# A nanobody against a Mor domain protein from Brochothrix thermosphacta

The starting design is a nanobody with no well-defined position on its target, the Mor transcription activator domain-containing protein of Brochothrix thermosphacta. All structures and outcomes here are computed predictions, untested at the bench.

Target sequence: MLEDKKAWNTVYKEIANYIGEEKTIRLFNAYKGTNIAFPMRLISRESVKKIIASGHPERSVNQLAVETGYSERNIRRLIKELKLESIEVLDNEHVL

Starting nanobody: EVQLVESGGGLVQAGGSLRLSCVASGITYRSTVMAWYRQPPGNERDWVATILGEETNYADSVKGRFTVSRDNAKNTLYLQMNSLEPEDTATYYCWDFASDIWGQGTLVTVSS

Residues are numbered sequentially along each chain, not by an antibody scheme. CDR1, CDR2 and CDR3 are the nanobody's variable loops. Each candidate is made from, and compared with, the current lead, which at first is the starting design.

## R30N and F97W

The first candidate pairs R30N in CDR1 with F97W in CDR3, and the combination is expected to hurt. It removes a positive charge and enlarges an aromatic ring. Neither design docks reliably, so contacts offer no explanation, and the mutations cannot be judged separately.

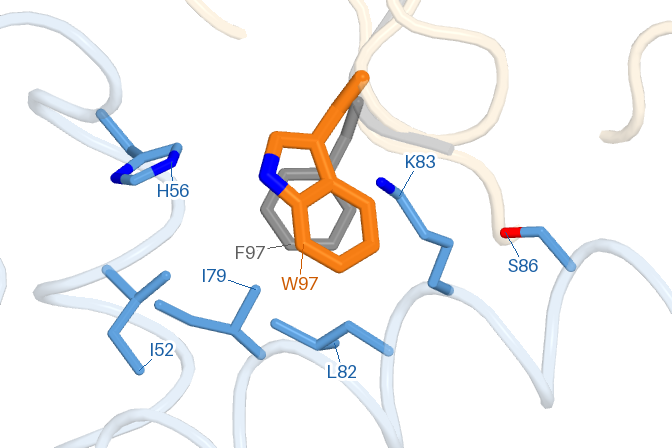
F97W near target Ile52, His56, Ile79, Leu82 and Lys83, with the old side chain in gray, the new one in orange and target residues in blue. The close-ups each come from a single predicted structure, whose polar contacts are dashed; some don't hold up in repeat predictions, and the text doesn't count them.

## R30H

R30H is expected to hurt as well. A long, charged arginine gives way to a shorter, mostly neutral ring, and the nanobody's placement remains too uncertain to suggest a cause.

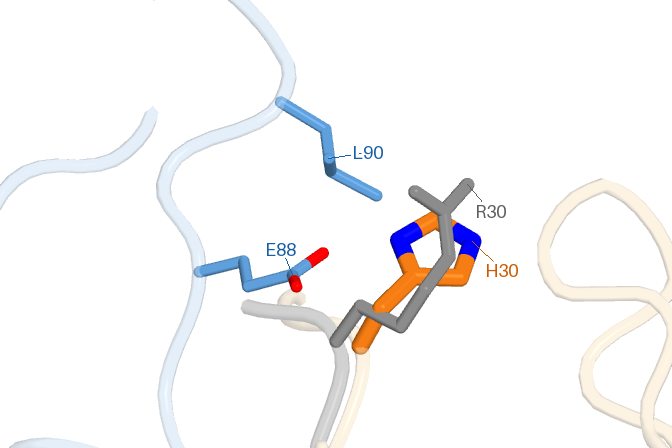
R30H with target Glu88 and Leu90.

## Y29R and R30G

Together, Y29R and R30G are expected to hurt. CDR1 loses an aromatic ring, has its arginine shifted by one position and gains a flexible glycine. There is still no dependable interface to interpret, and the starting design remains the current lead.

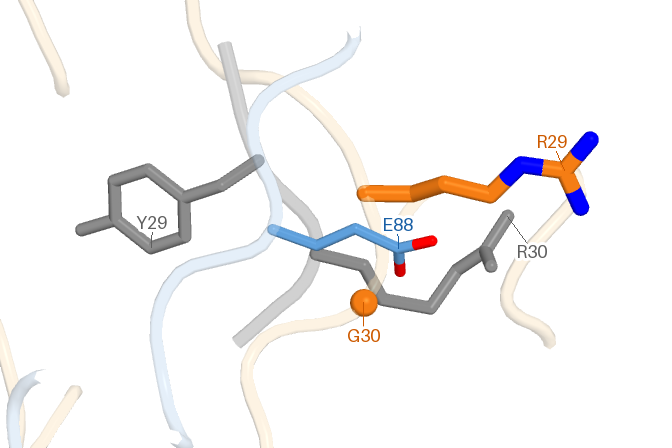
Y29R and R30G near target Glu88, with the old binder superimposed on the new pose.

## A98P

A98P, in CDR3, is expected to help. The nanobody now takes up a defined position, with Pro98 resting against target Ser86 and Ile87, where a helix runs into a loop. Proline restricts the backbone and offers a compact nonpolar ring, so it may both steady CDR3 and fit this surface. This candidate becomes the current lead.

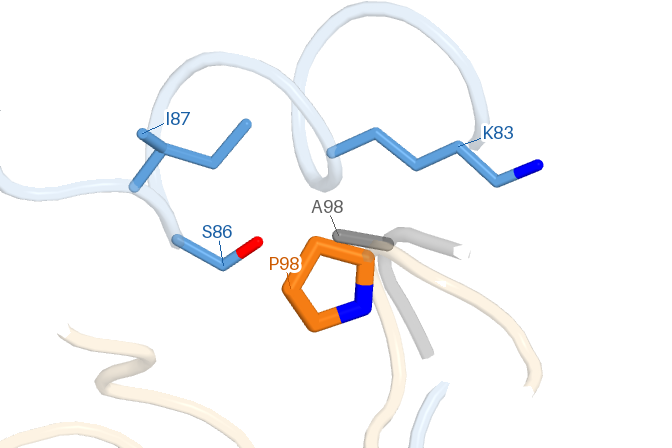
A98P with target Lys83, Ser86 and Ile87.

## S31P

In CDR1, S31P is expected to hurt. Ser31 only grazes target Ser86, yet with proline the defined pose is lost. The cause may lie within the loop, since proline removes a backbone NH and limits the shapes available.

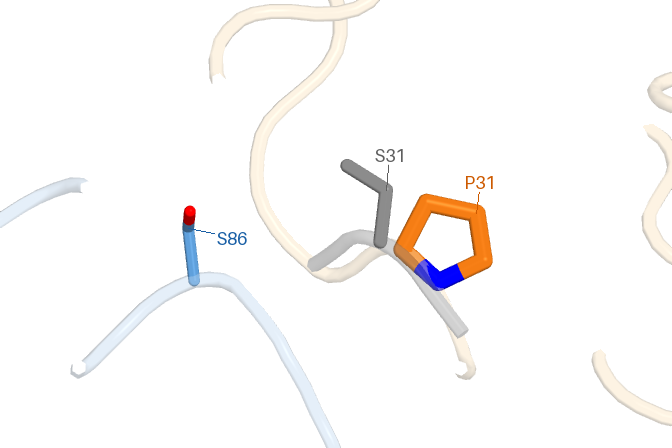
S31P beside target Ser86.

## S31Y

At the same position, S31Y is expected to hurt badly. A bulky ring replaces the serine that brushed target Ser86, and the nanobody no longer docks reliably. There may be too little room for tyrosine.

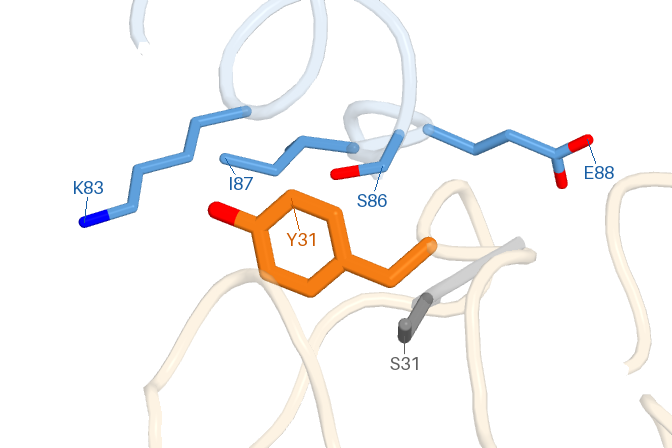
S31Y superimposed on the earlier pose, with target Lys83, Ser86, Ile87 and Glu88.

## S31N

S31N is also expected to hurt a great deal. The light touch on target Ser86 gives way to an uncertain placement. Asparagine can form hydrogen bonds, as serine can, so polarity alone seems insufficient here.

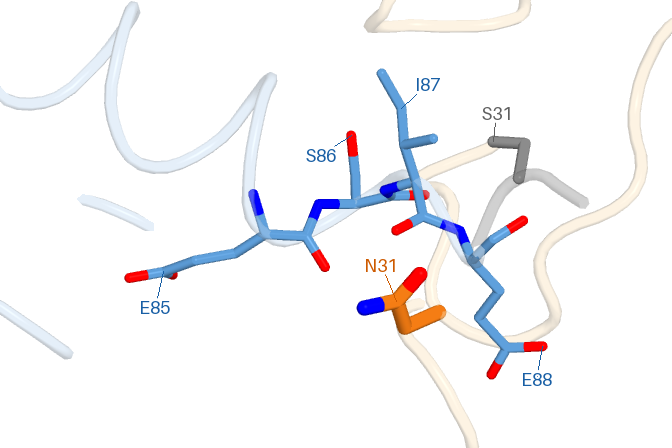
S31N overlaid on the earlier pose, with target Glu85, Ser86, Ile87 and Glu88.

## S31T and V33G

Combining S31T with V33G is expected to hurt severely. In the current lead, Val33 lies against target Ser86 while Ser31 skims it; the candidate has no settled pose. Glycine removes a packing side chain and may loosen CDR1, but this pair alone cannot show which mutation is responsible.

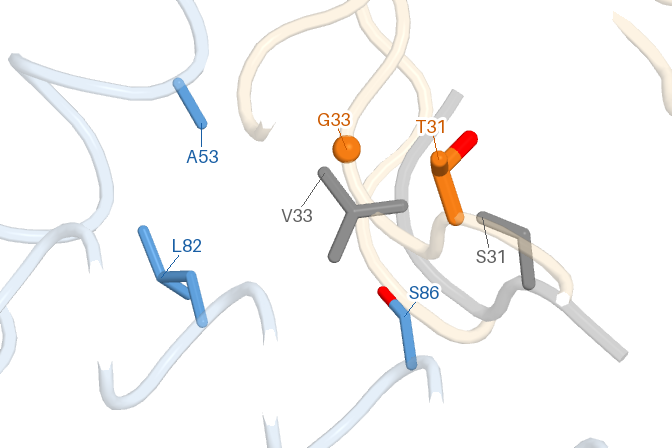
S31T and V33G with target Ala53, Leu82 and Ser86.

## S31T

Alone, S31T is expected to hurt, though less than the pair, which suggests that V33G adds harm of its own. Threonine keeps the hydroxyl and adds just a methyl group, yet the docking becomes uncertain. Serine's marginal contact with target Ser86 does not explain such sensitivity.

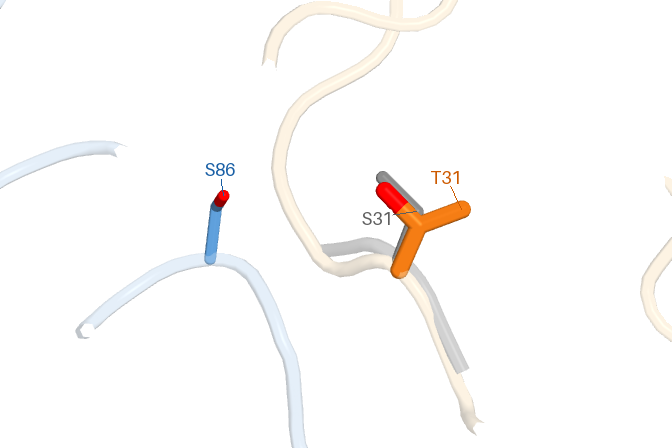
S31T beside target Ser86.

## T28L

Earlier in CDR1, T28L is expected to hurt. Thr28 hardly reaches target Leu90, and although a leucine might seem a good hydrophobic partner for it, the candidate loses its defined position. The contacts leave the reason open.

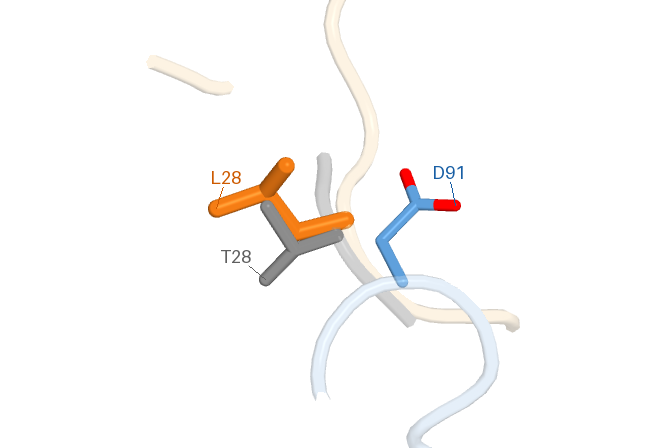
T28L with target Asp91.

## S31R

The mutation S31R is expected to hurt considerably. Serine's faint contact is with target Ser86, which has acidic neighbours, but introducing a positive charge yields no reliable pose. Every replacement tried for Ser31 is larger than serine, so limited space or a sensitive loop shape is a plausible common cause.

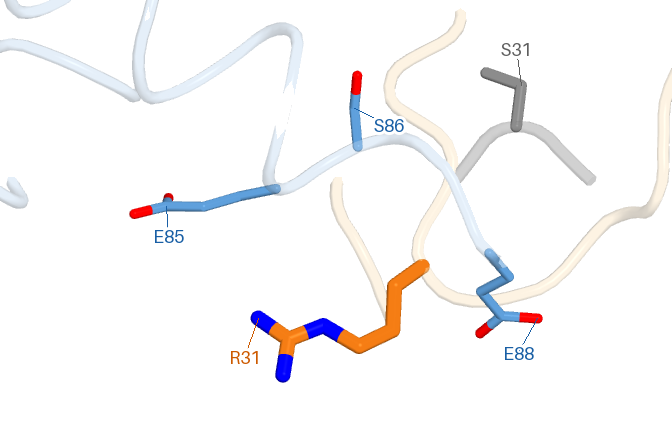
S31R placed on the earlier pose, with target Glu85, Ser86 and Glu88.

## T50I

In CDR2, T50I is expected to hurt. Thr50 sits against target Ala53 and hydrogen-bonds to its backbone and to target Ser54; with isoleucine, the placement is uncertain. Both side chains are branched, but isoleucine is larger and lacks the hydroxyl, which probably makes it a poor match for this polar helix end.

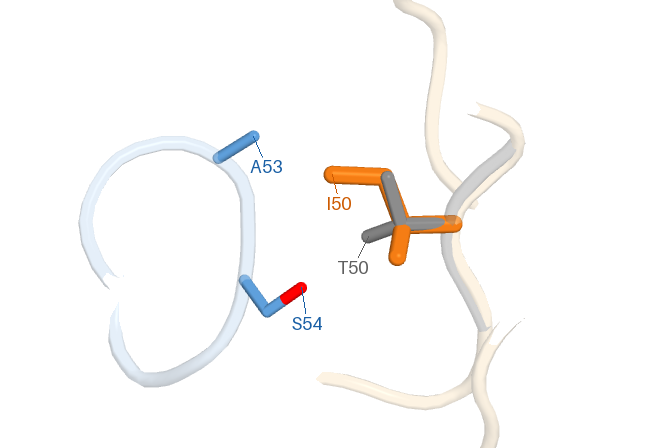
T50I superimposed on the earlier pose, with target Ala53 and Ser54.

## D100Y

D100Y, in CDR3, is expected to help greatly. Asp100 has no lasting contact with the target, whereas Tyr100 hydrogen-bonds to target His56 and packs against target Ile79 and Lys83. Tyrosine appears to suit this mixed surface, offering a ring to the aliphatic side chains and a hydroxyl to the histidine.

The framework gains too: binder Arg45 forms a salt bridge with target Glu58, and binder Trp102 settles against the same residue. Part of the benefit may therefore come from better seating of the whole nanobody. The current lead now carries A98P and D100Y.

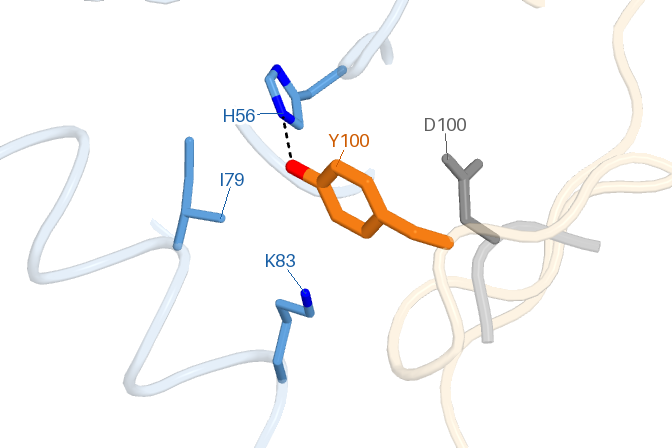
D100Y with target His56, Ile79 and Lys83.

## T32V

Back in CDR1, T32V is expected to hurt. Valine keeps the main-chain hydrogen bond and the packing with target Ser86. It loses threonine's side-chain hydrogen bond to the Ser86 backbone and its contact with target Glu88, while binder Leu52 parts from target Lys50. Since valine and threonine are nearly the same shape, the likely cost is a polar interaction given up with nothing in return.

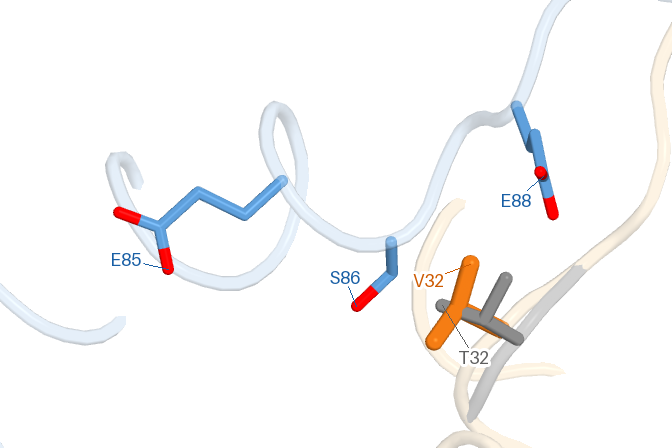
T32V with target Glu85, Ser86 and Glu88.

## F97N

The CDR3 mutation F97N is expected to hurt badly. Phe97 nestles among target Ile52, His56, Ile79, Leu82 and Lys83, and with asparagine the nanobody has no clear position. A small polar amide presumably cannot fill this largely hydrophobic pocket, which suggests that the phenyl ring anchors the interface.

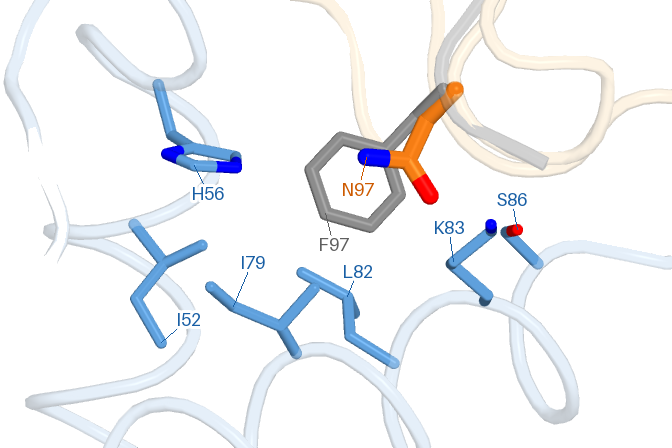
F97N overlaid on the earlier pose, with target Ile52, His56, Ile79, Leu82 and Lys83.

## P98W

One residue along, P98W is expected to hurt severely. Tryptophan retains the packing with target Ile87, loses that with target Ser86, and gains both packing and a backbone hydrogen bond with target Lys83. These contacts alone do not explain so large a setback. Proline's restraint on CDR3 may be worth more than anything the larger ring can reach.

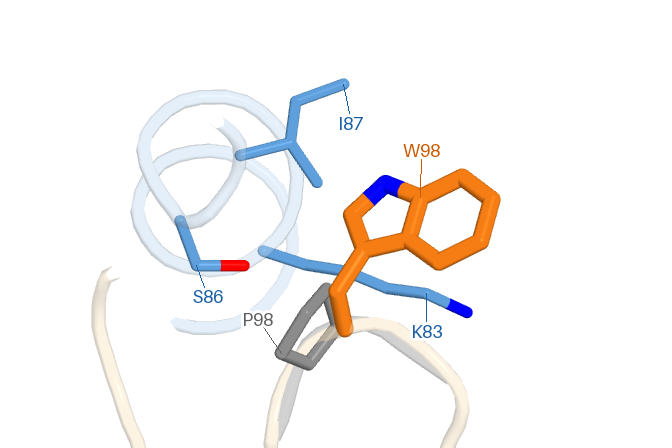
P98W with target Lys83, Ser86 and Ile87.

## V33A and N57L

Made together, V33A in CDR1 and N57L in CDR2 are expected to help. Ala33 only brushes target Ser86, against which valine packed. Asn57 grazed target Ser54, and Leu57 extends that light contact to target Lys50 and Ala53. Binder Thr50 meanwhile stops packing against Ala53.

Nothing in these contacts clearly accounts for the gain, and neither mutation can take the credit alone. Both join A98P and D100Y in the current lead.

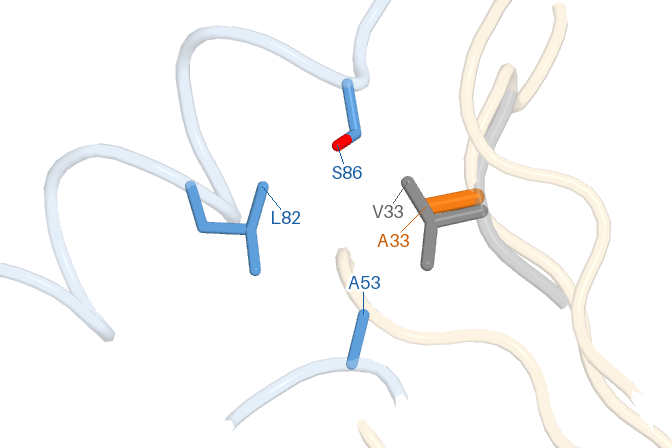
V33A with target Ala53, Leu82 and Ser86.

## T32N

T32N is expected neither to help nor to hurt appreciably. Asparagine preserves the main-chain hydrogen bond and packing with target Ser86. It gives up the side-chain bond to the Ser86 backbone and the packing with target Glu88, but hydrogen-bonds to Glu88 instead. Set beside the valine result, this suggests that one polar interaction can substitute for another here. The current lead keeps Thr32.

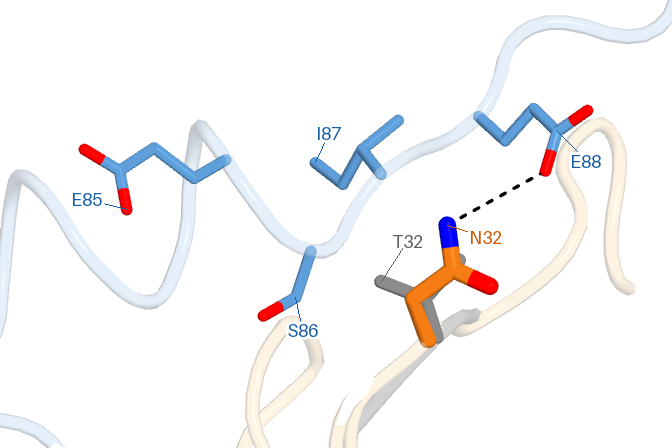
T32N with target Glu85, Ser86, Ile87 and Glu88.

## E55R

The charge reversal E55R, in CDR2, is expected to make little difference. Glu55 forms a salt bridge with target Lys50, whereas arginine packs against that lysine and brings a like charge close to it. The salt bridge may contribute little, as is common near solvent, or the new packing may offset its loss. Glu55 is retained.

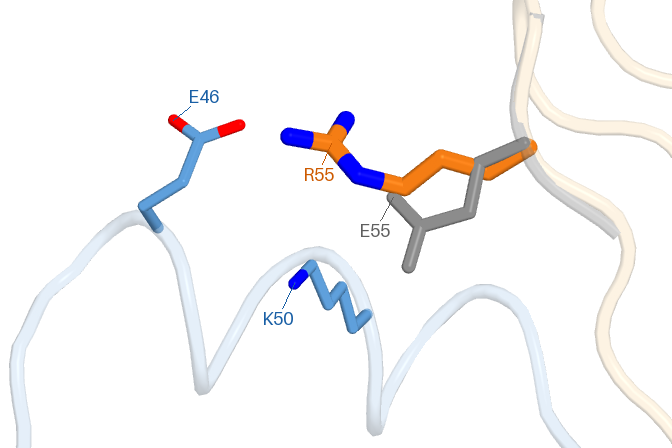
E55R with target Glu46 and Lys50.

## The resulting design and what the target favors

The best design carries V33A, N57L, A98P and D100Y. Together they are expected to help greatly relative to the start, although the interface is predicted with only moderate confidence.

Final nanobody: EVQLVESGGGLVQAGGSLRLSCVASGITYRSTAMAWYRQPPGNERDWVATILGEETLYADSVKGRFTVSRDNAKNTLYLQMNSLEPEDTATYYCWDFPSYIWGQGTLVTVSS

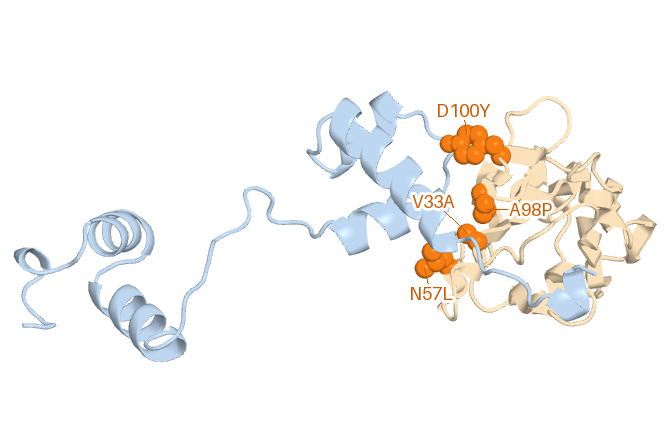
The whole final complex, with the target in pale blue, the binder in pale orange and side chains that differ from the start as orange spheres.

The predictions favor an interface built around the binder's CDR3. Position 97 suits a hydrophobic ring, with phenylalanine lying among target Ile52, His56, Ile79, Leu82 and Lys83. Position 98 suits a compact, rigid proline against target Ser86 and Ile87. At position 100, tyrosine combines a hydrogen bond to target His56 with packing against target Lys83.

CDR1 follows the target from Ser86 to Glu88. Binder Tyr29 rests on Ile87, Arg30 meets Glu88 through a main-chain hydrogen bond and a salt bridge, and Thr32 pairs with the Ser86 backbone. The predictions favor keeping Arg30, a small serine at 31 and a hydrogen-bonding side chain, threonine or asparagine, at 32.

CDR2 and the framework cover the target from Ala53 to Glu58. Binder Thr50 and Tyr37 hydrogen-bond to its backbone, Trp47, Trp95 and Trp102 supply aromatic packing, and Arg45 pairs with Glu58, though these framework residues are untested by mutation. The charge at binder position 55 appears to matter little.

The changes to avoid, by these predictions, are larger residues at binder position 31, nonpolar replacements for the threonines at 28, 32 and 50, a small polar residue at 97, a bulky ring at 98 and probably glycine at 33.